The target is the plasmid stabilisation system protein from Pasteurellaceae.

Target sequence: MPKSWELSLTARSNVIEILQSVEDYTGHWLSAVSLWEQLQNKLDLIAFMPTIGRRREDGTLETFCRNYRIVYEIHLEKVYIITIIHSRRLYPRPS

Starting nanobody, numbered sequentially rather than by an antibody scheme: EVQLVESGGGVVQPGGSLRLSCVASRITKSIYIMAWYRQTPGNQRDWLATIFDKDRLTYADSVKGRFTVSRDNAKNTVYLQMNSLRPEDTALYYCRDFIYDYWGQGTLVTVSS

All structures and changes in binding here are predictions, not measurements.

The first mutant has tryptophan in place of the binder's Tyr32, in CDR1, and ties with the starting design by the score. Either ring lies against the target's Arg12 and Ile16, so the larger one seems to add little. The starting design remains the current lead.

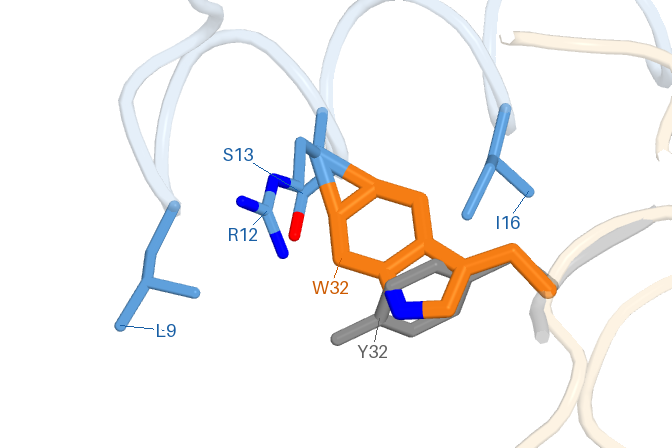
Tryptophan (orange) in place of Tyr32 (gray), with the target's Arg12 and Ile16 (blue). Only one of the repeated predictions is pictured each time, with dashes for its possible hydrogen bonds; only those that persist from model to model count as bonds in the text.

Tryptophan in place of Phe52 (CDR2), with threonine in place of Phe98 (CDR3), is inferior by the score. Both phenylalanines touch the target's Leu19 and Trp29, and Phe98 also reaches its Val33 and Trp36. The mutant has no reliable pose; either mutation could spoil the fit to this hydrophobic patch.

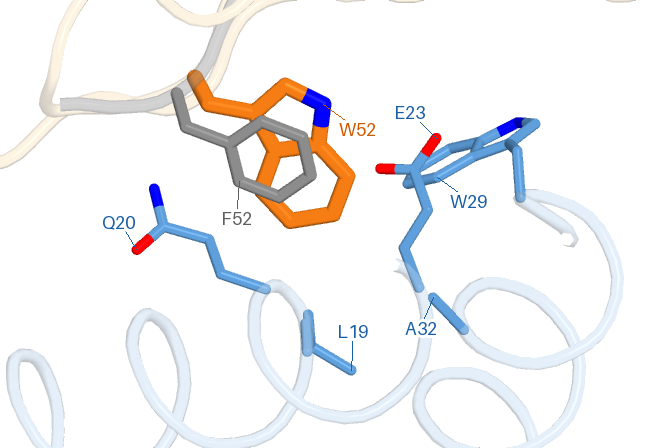
Tryptophan in place of Phe52, near the target's Leu19, Gln20 and Trp29.

Threonine in place of Arg56, in CDR2, is inferior to the current lead. Arginine forms salt bridges with the target's Glu23 and Asp24. The mutant cannot be placed confidently, but a short, neutral side chain presumably forfeits that pairing.

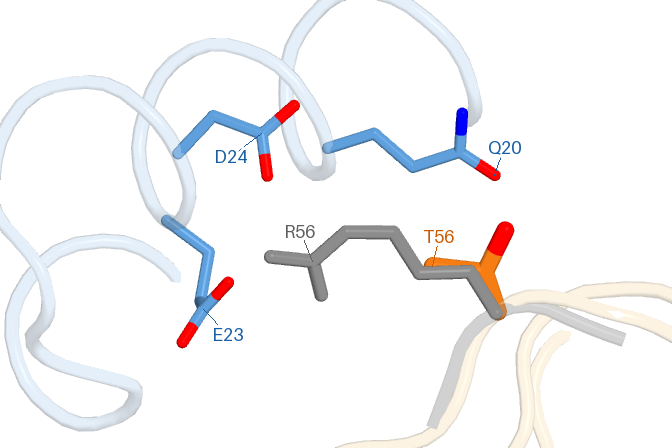
Threonine in place of Arg56, overlaid on the earlier pose beside the target's Glu23 and Asp24.

One mutant combines aspartate in place of Tyr32, phenylalanine in place of Ile33, isoleucine in place of Phe52 and tryptophan in place of Tyr100. It is far inferior by the score. The first three original residues together cover the target's Arg12, Ile16, Leu19, Gln20 and Trp29. With four mutations and an uncertain pose, no single cause emerges.

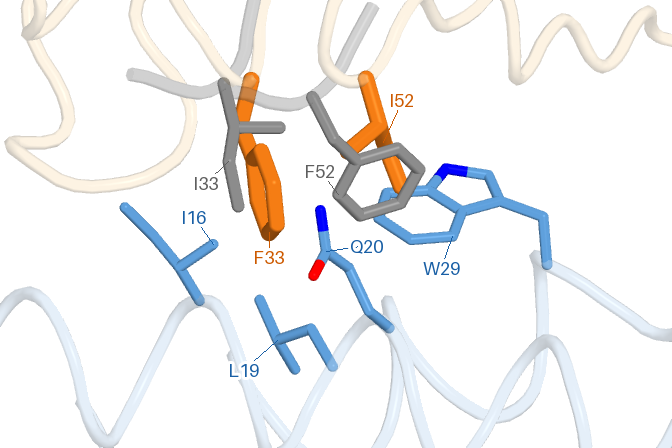
Phenylalanine in place of Ile33 and isoleucine in place of Phe52, near the target's Ile16, Leu19 and Trp29.

Tryptophan in place of both Thr50 (CDR2) and Tyr100 (CDR3) gives an inferior mutant. Thr50 rests against the target's Trp29, while Tyr100 only grazes its Leu7 and Arg12. The added bulk may not fit, though there is no dependable pose to show this.

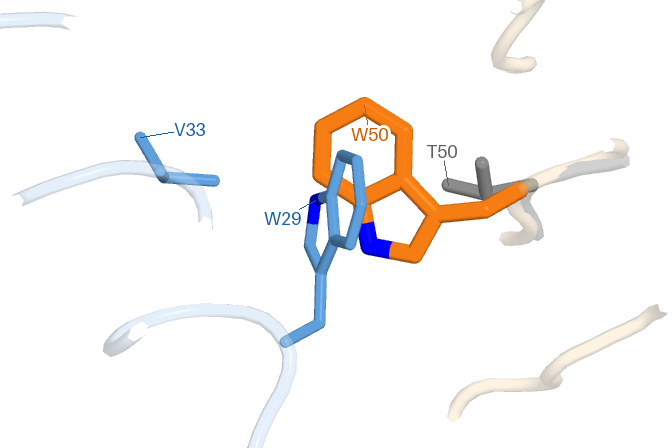
Tryptophan in place of Thr50, overlaid on the earlier pose beside the target's Trp29 and Val33.

With histidine in place of Phe52 and tryptophan in place of Phe98, the design is inferior by the score. Its placement is uncertain. Both side chains stay aromatic, which suggests that the patch around the target's Leu19 and Trp29 is also sensitive to ring size or polarity.

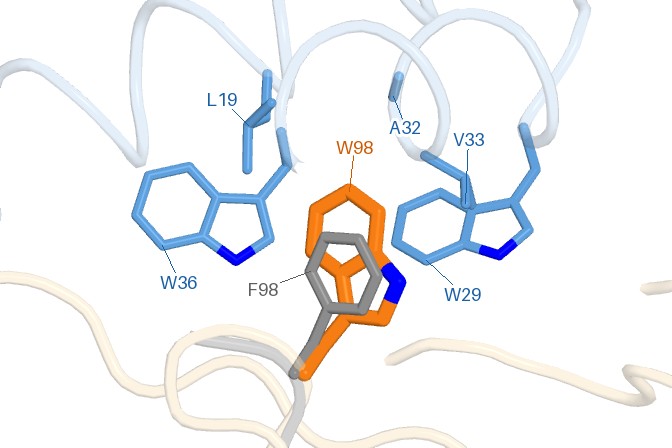
Tryptophan in place of Phe98, overlaid on the earlier pose among the target's Leu19, Trp29, Val33 and Trp36.

Threonine in place of Asp53, in CDR2, is inferior to the current lead. The aspartate only brushes the target's Ile16 and Gln20, and the mutant's pose is unresolved, so the contacts do not explain the result.

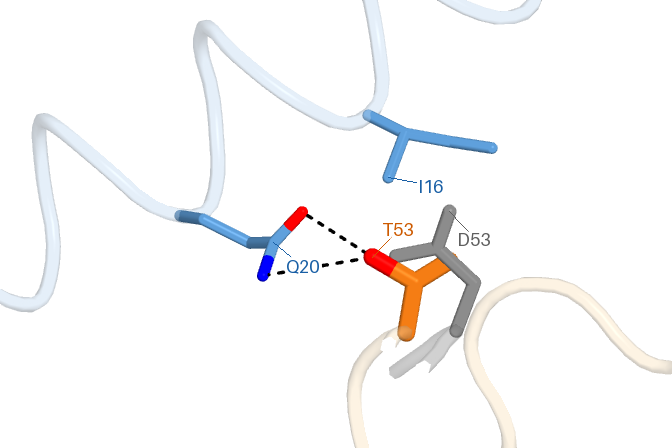
Threonine in place of Asp53, near the target's Ile16 and Gln20.

Glutamate in place of Lys29, in CDR1, is superior by the score and becomes the current lead. Lysine sits at the fringe of the target's Arg12, whereas glutamate makes no lasting contact. Removing a positive charge near arginine may ease repulsion. The binder's Arg56 also gains packing against the target's Asp24.

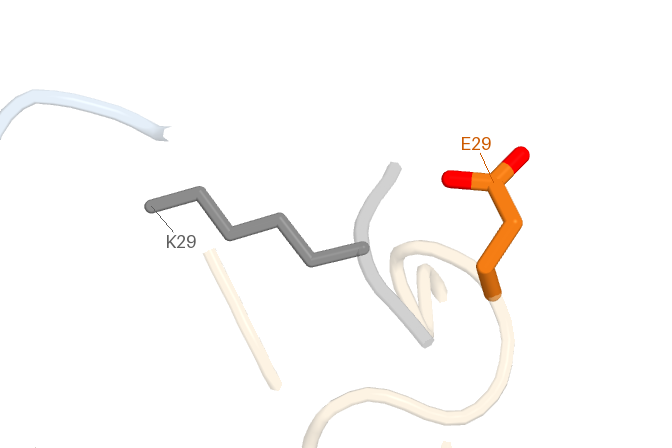
Glutamate in place of Lys29, with the old binder overlaid on the new pose and no target residue close enough to draw.

Lysine in place of Arg56, with phenylalanine in place of Thr58 (also CDR2), is inferior by the score. Lysine keeps the salt bridge to the target's Asp24 but not to its Glu23. Phenylalanine leans on the target's Glu23 and Trp29 but lacks threonine's hydrogen bond to Glu23. Depriving that carboxylate of both polar partners may be the cost.

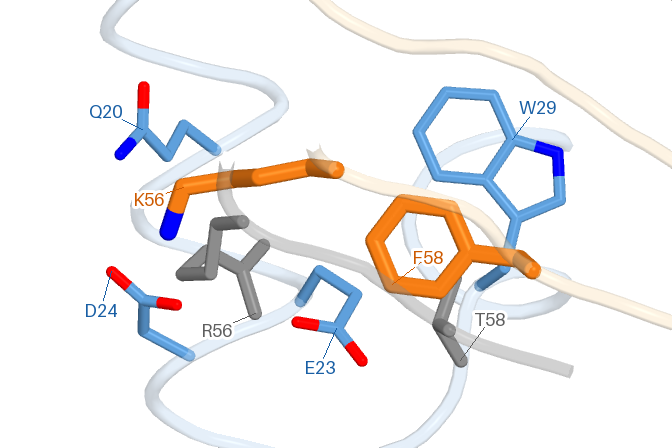
Lysine in place of Arg56 and phenylalanine in place of Thr58, near the target's Glu23, Asp24 and Trp29.

The next mutant carries asparagine in place of Phe52, lysine in place of Arg56, serine in place of Thr58 and isoleucine in place of Phe98. It is inferior to the current lead. Asn52 trades ring packing for a hydrogen bond to the target's Gln20. Ile98 makes a backbone hydrogen bond to the target's Trp36, but of phenylalanine's packing partners it keeps only Trp29. New polar contacts, including a salt bridge from the binder's Arg96 to the target's Glu37, apparently fail to compensate.

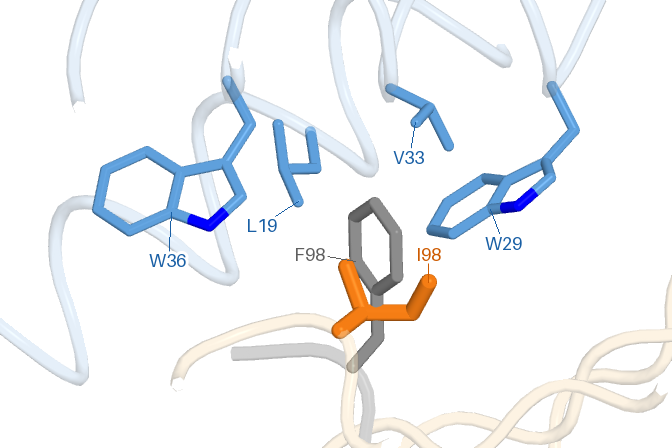
Isoleucine in place of Phe98, among the target's Leu19, Trp29, Val33 and Trp36.

Alanine in place of Leu57, in CDR2, is superior by the score and is carried forward. Neither residue holds a contact with the target. Elsewhere, the binder's Glu29 reaches the target's Leu9 and the binder's Ile33 leaves the target's Trp29, but neither change clearly explains the gain.

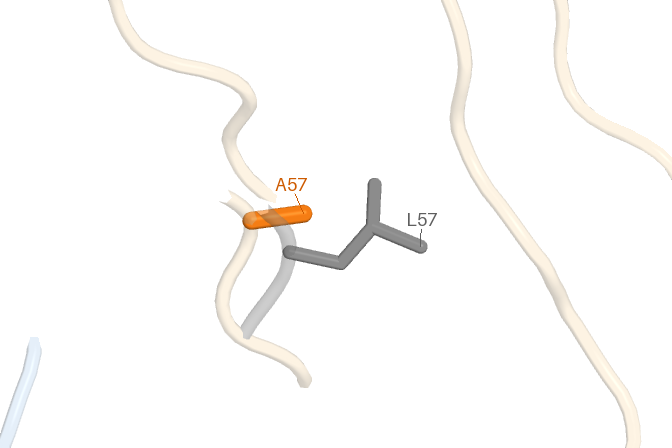
Alanine in place of Leu57, with no target residue close enough to draw.

Another mutant brings together aspartate in place of Ser30, leucine in place of Ile31 and valine in place of Ile33, all in CDR1, plus aspartate in place of Tyr100. It is superior and becomes the current lead. Leu31 keeps the packing against the target's Arg12 and Ile16, extends to its Leu9 and Ser13, and adds a backbone hydrogen bond to Arg12. Asp100 forms a salt bridge with that arginine, giving up tyrosine's packing there and its hydrogen bond to the target's Leu7 backbone. Val33 retains the target's Ile16 but loses its Leu19, and Asp30 has no steady partner. Closer engagement of the arginine plausibly helps, though no mutation is tested alone.

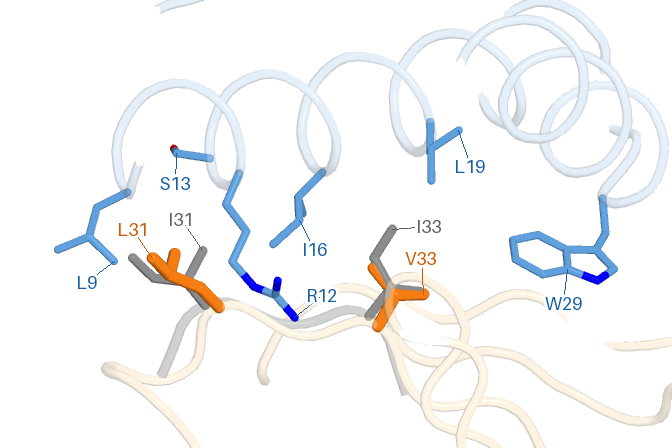
Leucine in place of Ile31 and valine in place of Ile33, along the target's Leu9, Arg12, Ser13 and Ile16.

Tyrosine in place of Thr50 is far inferior by the score. Threonine touches only the target's Trp29; tyrosine adds its Leu30 and Val33 and a hydrogen bond to its Glu37. However, the binder shifts, and Leu31 loses its packing against the target's Leu9, Arg12 and Ser13. The large ring seems to gain local contacts at the expense of the overall fit.

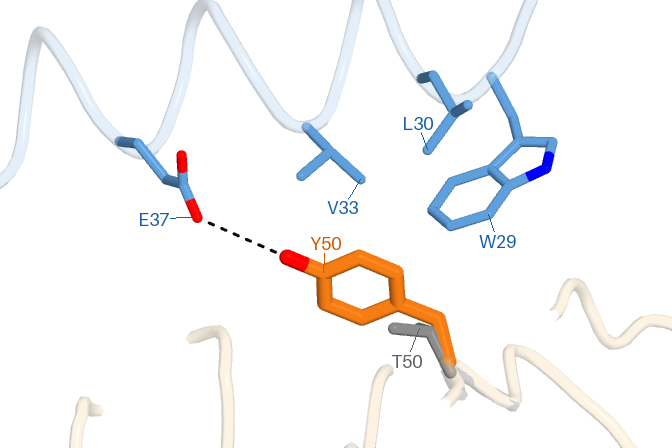
Tyrosine in place of Thr50, with the old binder overlaid on the new pose, near the target's Trp29, Leu30, Val33 and Glu37.

Serine in place of Thr28 (CDR1), with lysine in place of Arg56, is about level by the score and is not kept. Serine loses a marginal contact with the target's Leu9. Lysine preserves arginine's contacts with the target's Gln20 and Asp24 and adds a salt bridge to its Glu23, suggesting that either cation can serve.

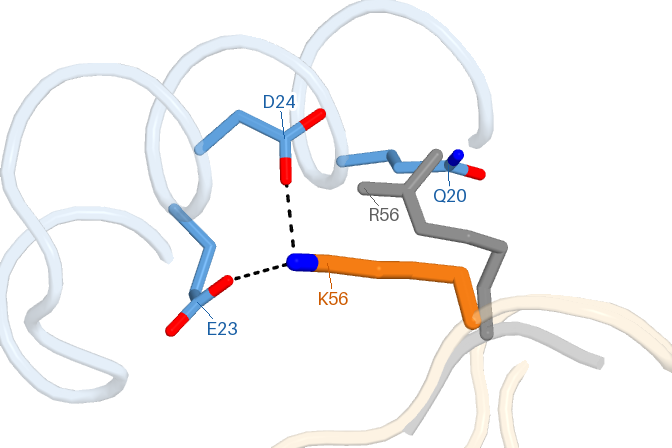
Lysine in place of Arg56, near the target's Gln20, Glu23 and Asp24.

Leucine in place of Glu29, with lysine in place of Arg56, is superior by the score, and both mutations enter the current lead. Glu29 only skims the target's Leu9, Leu29 has no stable contact, and lysine repeats arginine's contacts. Elsewhere, the binder's Tyr32 and Ile99 pick up the target's Arg12 and Asp53 picks up its Ile16, while some other packing is lost. These exchanges leave the gain unexplained.

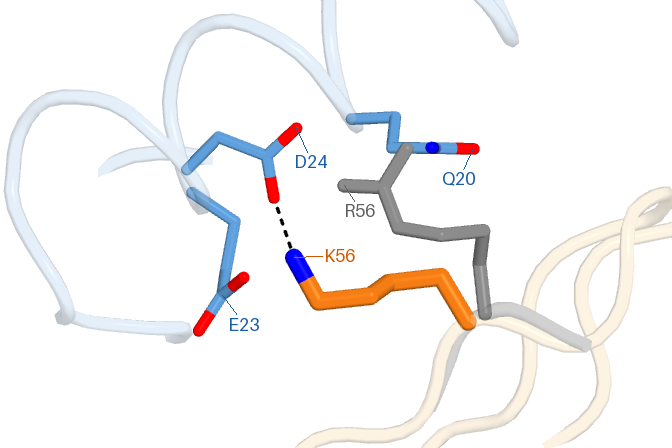
Lysine in place of Arg56, beside the target's Gln20, Glu23 and Asp24.

A mutant with aspartate in place of Leu31, asparagine in place of Phe52, serine in place of Thr58 and isoleucine in place of Phe98 is far inferior. All four new residues make hydrogen bonds, but Asp31 gives up packing against the target's Leu9 and Ser13, and Asn52 and Ile98 cover much less of its hydrophobic patch. Lost nonpolar contact is the likely cause.

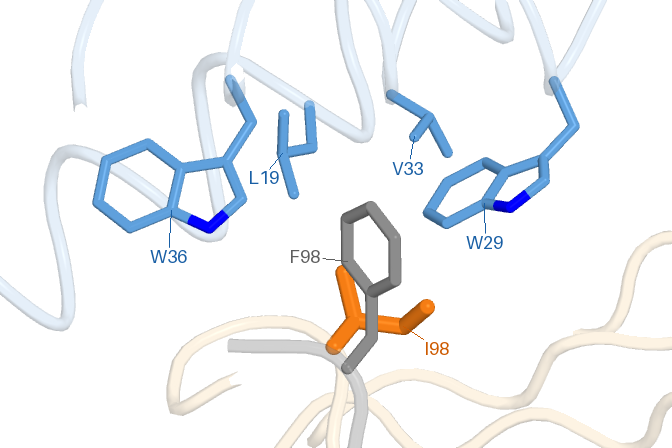
Isoleucine in place of Phe98, near the target's Leu19, Trp29, Val33 and Trp36.

Glutamate in place of Ile99, in CDR3, is far inferior by the score. Isoleucine lies against the target's Arg12 and Trp36, and the mutant has no trustworthy pose. Despite the nearby arginine, this spot appears to need a nonpolar side chain, perhaps because burying a carboxylate is costly.

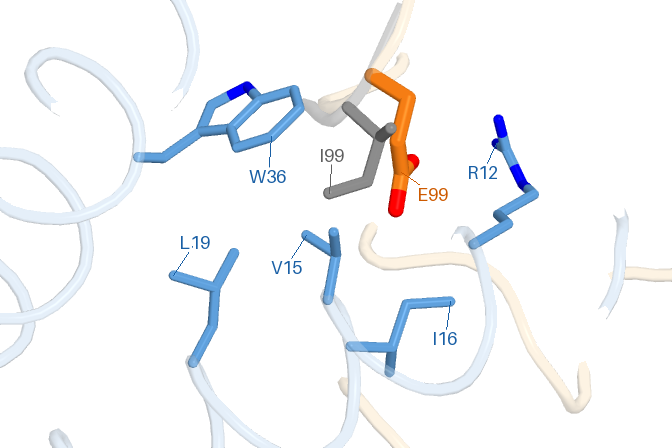
Glutamate in place of Ile99, overlaid on the earlier pose among the target's Arg12, Val15 and Trp36.

Proline in place of Tyr32 is far inferior to the current lead. Tyrosine touches the target's Arg12, whereas proline touches its Ile16. The binder's neighboring Leu31 loses its backbone hydrogen bond to the target's Arg12 and its packing against Ser13. Proline restricts the backbone and may reshape CDR1, which would explain why tryptophan is tolerated here and proline is not.

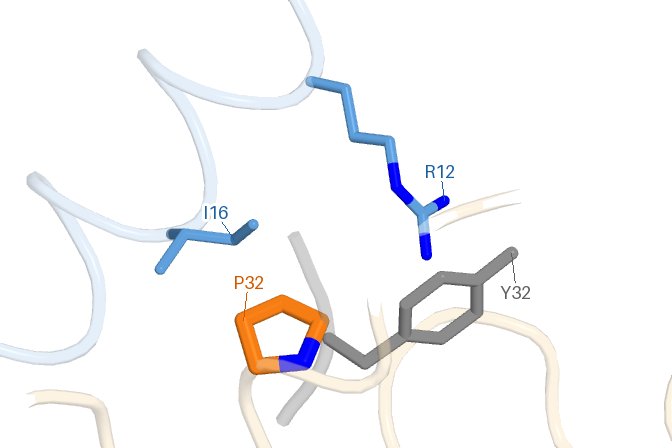
Proline in place of Tyr32, near the target's Arg12 and Ile16.

The best design overall carries Leu29, Asp30, Leu31, Val33, Lys56, Ala57 and Asp100. It is far superior to the start by the score, and its interface is predicted with confidence.

Final sequence: EVQLVESGGGVVQPGGSLRLSCVASRITLDLYVMAWYRQTPGNQRDWLATIFDKDKATYADSVKGRFTVSRDNAKNTVYLQMNSLRPEDTALYYCRDFIDDYWGQGTLVTVSS

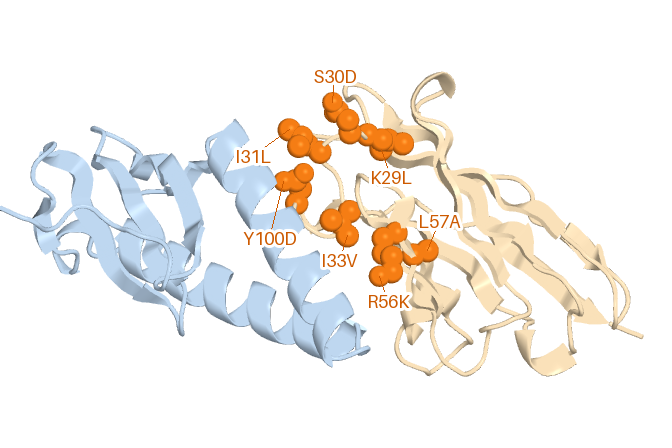
The final complex, with the target pale blue, the binder pale orange and the side chains that differ from the start as orange spheres.

The predictions favor a binder that covers the helical patch formed by the target's Leu19, Trp29, Val33 and Trp36. That takes phenylalanine at binder positions 52 and 98, supported by nonpolar Ile99, framework Trp47 and compact Thr50. In CDR1, Leu31, an aromatic residue at 32 and a small aliphatic one at 33 follow the target from Leu9 to Ile16. Polar partners flank this core: lysine or arginine at 56 for the target's Asp24, the hydroxyl of Thr58 for its Glu23, and Asp100 for its Arg12.

The predictions disfavor a bulky ring at 50, proline at 32, glutamate at 99 and threonine at 53 or 56. They also disfavor trading hydrophobic packing for hydrogen bonds, although the preferences at 31, 33, 52, 58, 98 and 100 rest only on combined mutations.